Tuning a nanobody against an ArsR family regulator

The target is an ArsR family transcriptional regulator from Serinicoccus hydrothermalis: MMNRLGRAMADPTRSRILMTLLERPAYPAELARDLDLTRSNVSNHLACLRDCGIVVGEPEGRQTRYEITDAHLARALNALVETTLAVDEDAPCLDPACPVQGCCESAGEMR

The starting nanobody, with 120 residues, is: QVQLQESGGGLVQAGGSLRLSCAASGSTDSIIDTGWYRQAPGKEREFVAGIDSRGNTDYADSVKGRFTISRDNDTVYLQMNSLKPEDTAVYYCAAFAPVGDDEYAEEEYWGQGTQVTVSS

Structure prediction before any mutation:
Amino acid sequence: MMNRLGRAMADPTRSRILMTLLERPAYPAELARDLDLTRSNVSNHLACLRDCGIVVGEPEGRQTRYEITDAHLARALNALVETTLAVDEDAPCLDPACPVQGCCESAGEMR
Amino acid sequence: QVQLQESGGGLVQAGGSLRLSCAASGSTDSIIDTGWYRQAPGKEREFVAGIDSRGNTDYADSVKGRFTISRDNDTVYLQMNSLKPEDTAVYYCAAFAPVGDDEYAEEEYWGQGTQVTVSS
Repeated sequence: MMNRLGRAMADPTRSRILMTLLERPAYPAELARDLDLTRSNVSNHLACLRDCGIVVGEPEGRQTRYEITDAHLARALNALVETTLAVDEDAPCLDPACPVQGCCESAGEMR
Repeated sequence: QVQLQESGGGLVQAGGSLRLSCAASGSTDSIIDTGWYRQAPGKEREFVAGIDSRGNTDYADSVKGRFTISRDNDTVYLQMNSLKPEDTAVYYCAAFAPVGDDEYAEEEYWGQGTQVTVSS
């Protein structure tokens, strides 16, 4: 369960989508526009989040509104967002062997 | 109202290249995004690459640096270089287009797929 949530958050694009959904429910076309992502990529990430039980899609005619599935989960994610990691922010991670995606100097490839 | 037809699949050795085409016909002016997806036997369909009407492109991590998506009029291309056996799959193109008066209502259109086989 913890690992499922961690894997869902480990993708930088999926995290941006999650952070938007923490603020408000949103539609796939809205997310693509506001986050400057392709609509296809947004669908991919929303499907992953839904299959992991993190978000739910509510049909509204020919649109679907997504939101965080559970209030406990929303509170936990907001607490994580407010957390400061105990790192030296003046010494960025430059280790090319680091297995954690997005931890070191790879952010330039994200959209 | 939109029809998609994939072509360009085939058999290729590892390290080789293929170029897939997705030709759109019908009400193509409404298309806002076209993407490539793939499905290997016994696996779920996965996103490969997308291109939208603004010119944004996105790629799955597994294909970044090897595949390039592009558009010329109503045809979207997927240039696949440095192919690996794990790229073996049926490749589908899909397009999203707005429908009706609702701001976020969309239709999703799919092609029939084209087989790509990468031998080792």

Both chains are numbered sequentially, with no antibody scheme. The target site spans residues 27 to 44, which are largely helical with a loop from Asp36 to Thr38, together with Arg62 in another loop and Gln63 in a strand. The nanobody meets it through all three CDR loops and part of its framework. Every structure and outcome here is a model's prediction, not a laboratory measurement. Each step modifies the best design so far and is compared with it.

1. N56D and E106K alter CDR2's Asn56, which grazes target Asp36 and Thr38, and CDR3's Glu106, which forms a salt bridge with target Arg39 and a backbone hydrogen bond with Arg62. Predicted affinity is much lower, and no reliable pose emerges. Both changes probably bring like charges together, so their effects cannot be separated.

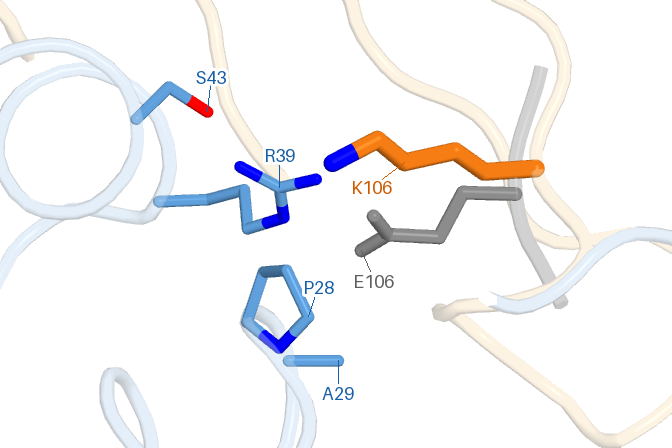
E106K, overlaid on the earlier pose near target Ala29 and Arg39, with the old side chain gray, the new one orange and target residues blue. Dashes in these pictures mark polar contacts in a single prediction; the text counts only contacts that most of the models share.

2. T34S and F96G shorten CDR1's Thr34, which brushes target Ser40, and CDR3's Phe96, which rests against Arg39 and Ser40. The pair has much lower predicted affinity and cannot be placed with confidence. Removing the ring may leave a cavity, though Ser34 could also contribute.

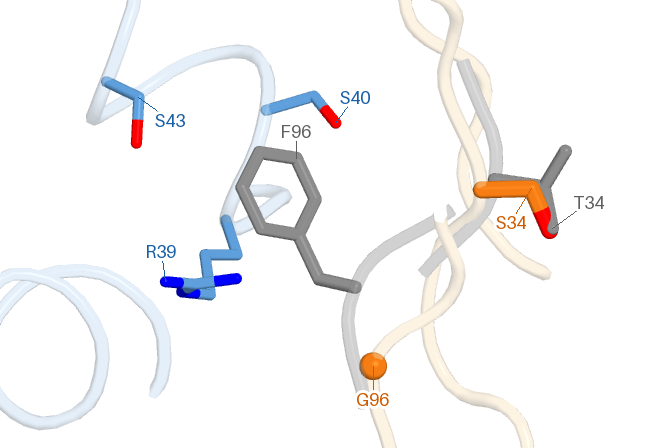
F96G and T34S beside target Arg39, Ser40 and Ser43.

3. N56S alone shortens the residue lying at the edge of target Asp36 and Thr38. Predicted affinity is lower, and the pose becomes uncertain. Such faint original contacts do not explain the loss.

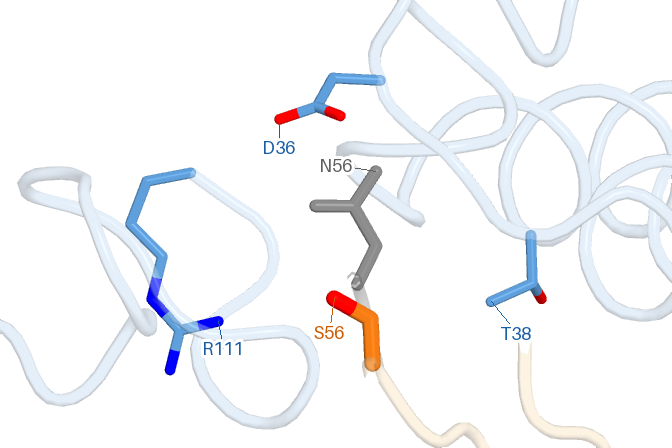
N56S near target Asp36 and Thr38.

4. D58R and E106S replace CDR2's Asp58, which hydrogen-bonds to target Thr38 and touches Asn41, and Glu106, the partner of target Arg39. The result is far lower predicted affinity, without a dependable pose. The lost salt bridge or arginine's bulk and reversed charge could be responsible.

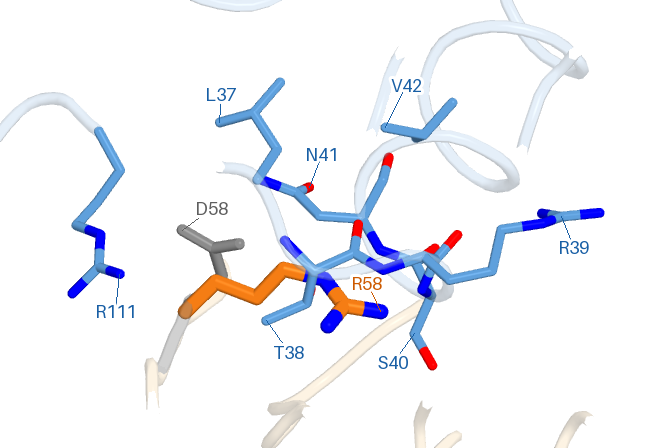
D58R, overlaid on the earlier pose near target Thr38 and Asn41.

5. F96H and Y104W exchange two CDR3 rings. Phe96 lies against target Arg39 and Ser40, while Tyr104 contacts Tyr27, Ala29, Glu30 and Gln63 and hydrogen-bonds to Arg33. Predicted affinity is much higher, and both changes are kept. His96 still touches Arg39. Trp104 trades the Arg33 hydrogen bond for packing and retains a backbone bond to Gln63. Its broader ring plausibly covers this patch better, although His96 may share the credit.

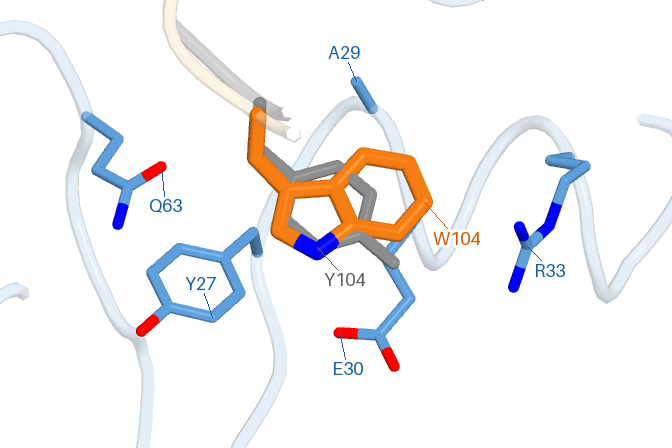
Y104W among target Tyr27, Ala29, Glu30, Arg33 and Gln63.

6. P98Y and D102G also fall in CDR3, where Pro98 has no lasting target contact and Asp102 leans on target Gln63. With higher predicted affinity, this becomes the best design so far. Tyr98 reaches Ala29, while Gly102 hardly meets Gln63. Binder Ile32, His96 and Asp101 gain contacts with Arg39, Ser40 and Arg62, respectively. Added ring surface, a more flexible loop or both may help.

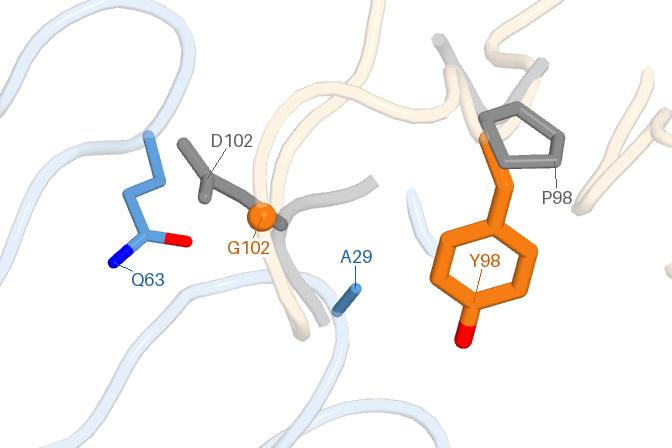
D102G and P98Y with target Ala29 and Gln63.

7. D33S and E106T remove two acids. CDR1's Asp33 hydrogen-bonds to the backbone of target Arg39 and Ser40 and to the Ser40 side chain, while Glu106 pairs with Arg39. Predicted affinity drops far lower, leaving no convincing pose. Short neutral hydroxyls probably cannot replace one or both carboxylates.

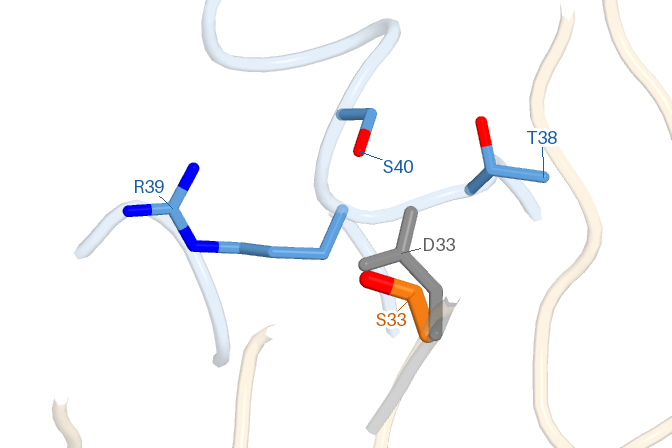
D33S, overlaid on the earlier pose at target Thr38, Arg39 and Ser40.

8. N56R and G102P change Asn56, now hydrogen-bonded to the backbone of target Asp36, and Gly102, which skims Gln63. Together they give much lower predicted affinity. Arg56 adds a salt bridge with Asp36 and Pro102 packs against Gln63, yet binder Tyr98 loses Ala29 and Asp101 loses Arg62. Proline may constrain CDR3 unfavorably, though arginine's role is unresolved.

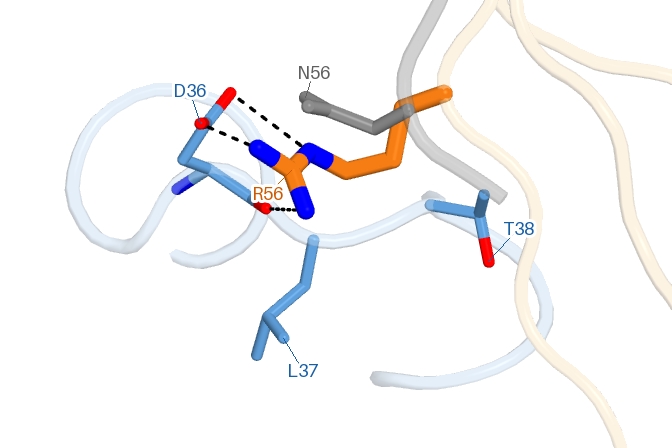
N56R beside target Asp36, Leu37 and Thr38.

9. G50S adds a side chain in CDR2, where glycine scarcely reaches target Thr38. Predicted affinity is higher, so the change is carried forward. Ser50 packs against and hydrogen-bonds to Thr38, while binder Asp58 relinquishes that residue. A small hydroxyl seems well suited to this gap.

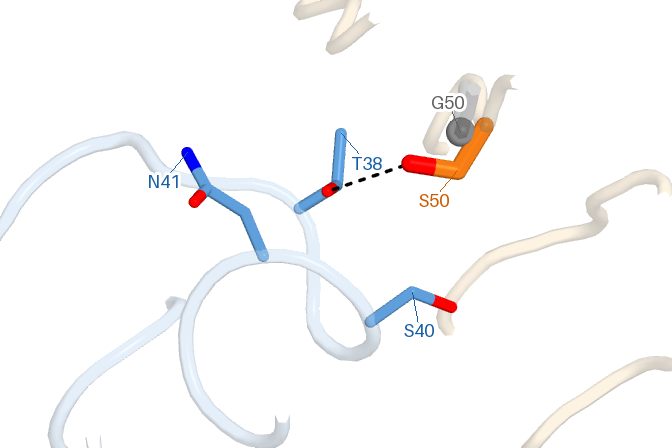
G50S near target Thr38, Ser40 and Asn41.

10. R54D and W104N replace Trp104, spread over the patch around target Ala29, and CDR2's Arg54, which pairs with target Asp36 and bonds to the backbone of Ala32, Arg33 and Leu37. Much lower predicted affinity follows. Asp54 holds no stable contact, and Asn104 hydrogen-bonds to Arg33 but loses Ala29 and Glu30. Both losses probably matter.

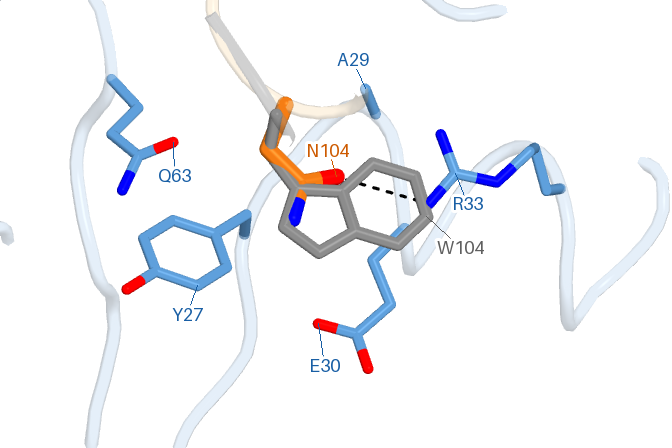
W104N facing target Tyr27, Ala29, Glu30, Arg33 and Gln63.

11. D33Q alone substitutes a longer, neutral amide for the acid bonded to target Arg39 and Ser40. Predicted affinity is far lower, and no trustworthy pose remains. As step 7 also suggests, this spot appears to need aspartate's short reach and charge, which suit backbone NH groups near the start of a helix.

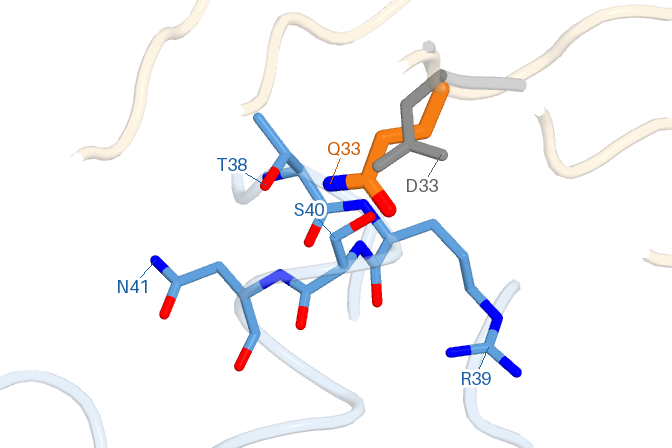
D33Q, overlaid on the earlier pose near target Arg39 and Ser40.

12. D52E lengthens a CDR2 acid that packs against target Thr38. This makes predicted affinity much lower. Glu52 still touches Thr38 but approaches the like-charged Asp36, and binder Arg54 loses its three backbone hydrogen bonds. Repulsion and that disruption likely outweigh binder Asp58's renewed bonds to Thr38.

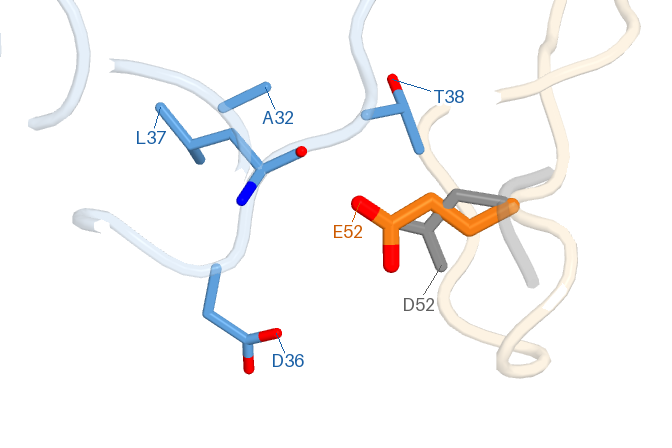
D52E near target Ala32, Asp36, Leu37 and Thr38.

13. D58Y and A105N enlarge Asp58, which touches target Asn41, and CDR3's Ala105, which sits against Arg62 and bonds through its backbone to Gln63. The variant's predicted affinity is much lower and its placement unreliable. Crowding at either position is possible.

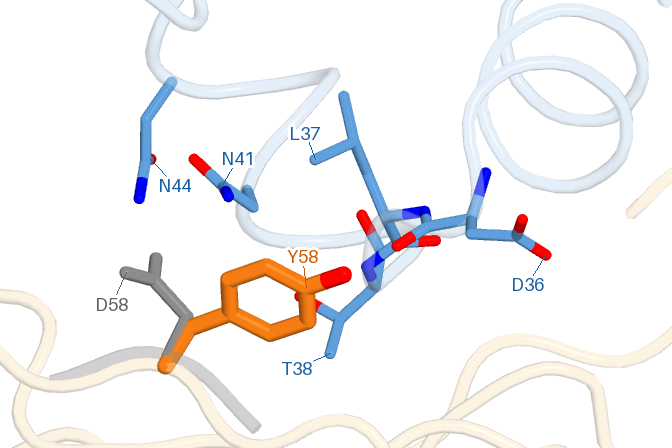
D58Y, overlaid on the earlier pose near target Thr38, Asn41 and Asn44.

14. I32T and S50M alter CDR1's Ile32, resting on target Arg39, and Ser50, bonded to Thr38. Predicted affinity ends up far lower. Thr32 loses its contact. Met50 spreads across Thr38, Arg39 and Ser40, while binder Asp33 loses its hydrogen bonds there, suggesting that methionine's bulk displaces it.

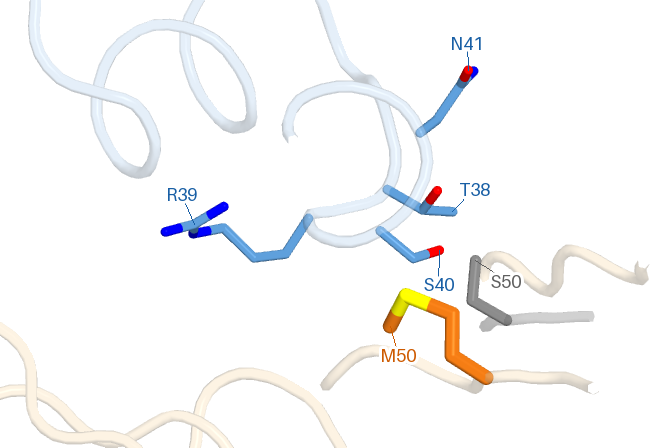
S50M against target Thr38, Arg39 and Ser40.

15. S50Q and R54Y change Ser50, the partner of target Thr38, and Arg54, which holds Asp36 and the nearby backbone. The model predicts much lower affinity and settles on no clear pose. Glutamine may be too long, and tyrosine lacks arginine's charge and multiple hydrogen-bond donors.

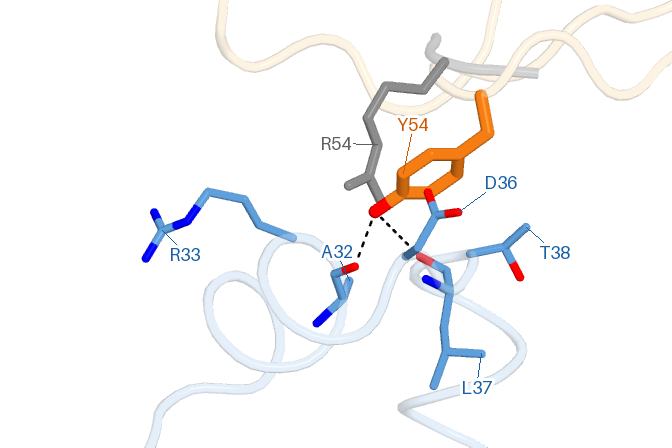
R54Y near target Ala32, Arg33, Asp36 and Leu37.

16. S50G and W104Y restore two starting residues, replacing the serine at target Thr38 and the tryptophan over Tyr27 and Ala29. Predicted affinity is lower. Gly50 only grazes Thr38, and Tyr104 hydrogen-bonds to Arg33 but no longer packs against Gln63. This agrees with steps 5 and 9, without isolating tryptophan's contribution.

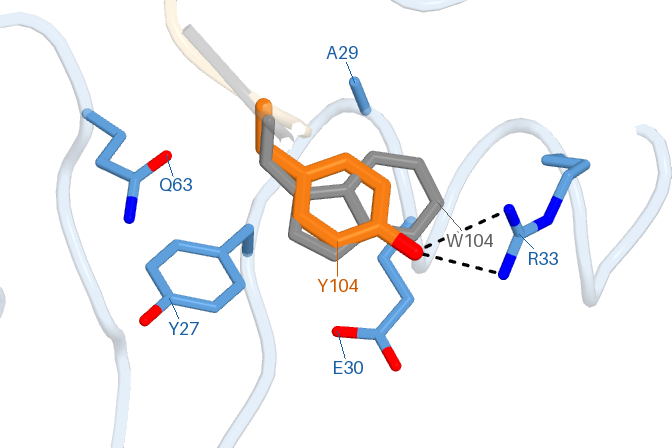
W104Y among target Tyr27, Ala29, Glu30, Arg33 and Gln63.

The best design overall comes from step 9 and carries G50S, F96H, P98Y, D102G and Y104W. Its interface is confidently modelled, and its predicted affinity is much higher than that of the starting nanobody.

Its sequence is: QVQLQESGGGLVQAGGSLRLSCAASGSTDSIIDTGWYRQAPGKEREFVASIDSRGNTDYADSVKGRFTISRDNDTVYLQMNSLKPEDTAVYYCAAHAYVGDGEWAEEEYWGQGTQVTVSS

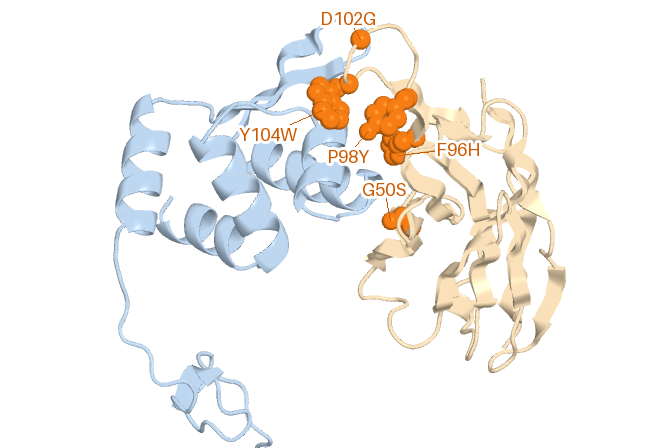
The final complex, with the target pale blue, the binder pale orange and the changed side chains as orange spheres.

For this target, the predictions favor short polar side chains around Thr38, Arg39 and Ser40. Single changes support binder Asp33, Ser50, Asp52 and Asn56. Evidence from paired changes and contacts favors charge matching, with binder Arg54 at target Asp36, Glu106 at Arg39, and Asp101 and Glu107 at Arg62. It also favors rings in CDR3, with His96 over target Arg39 and Ser40, Tyr98 at Ala29, and a broad Trp104 across Tyr27, Ala29, Glu30, Arg33 and Gln63, alongside a flexible binder Gly102. The predictions argue against neutralizing binder Asp33, extending an acid toward target Asp36, reversing the paired charges, or placing bulk at binder positions 50 and 58. New contacts appear to offer little when they cost the binder its hold on the target backbone.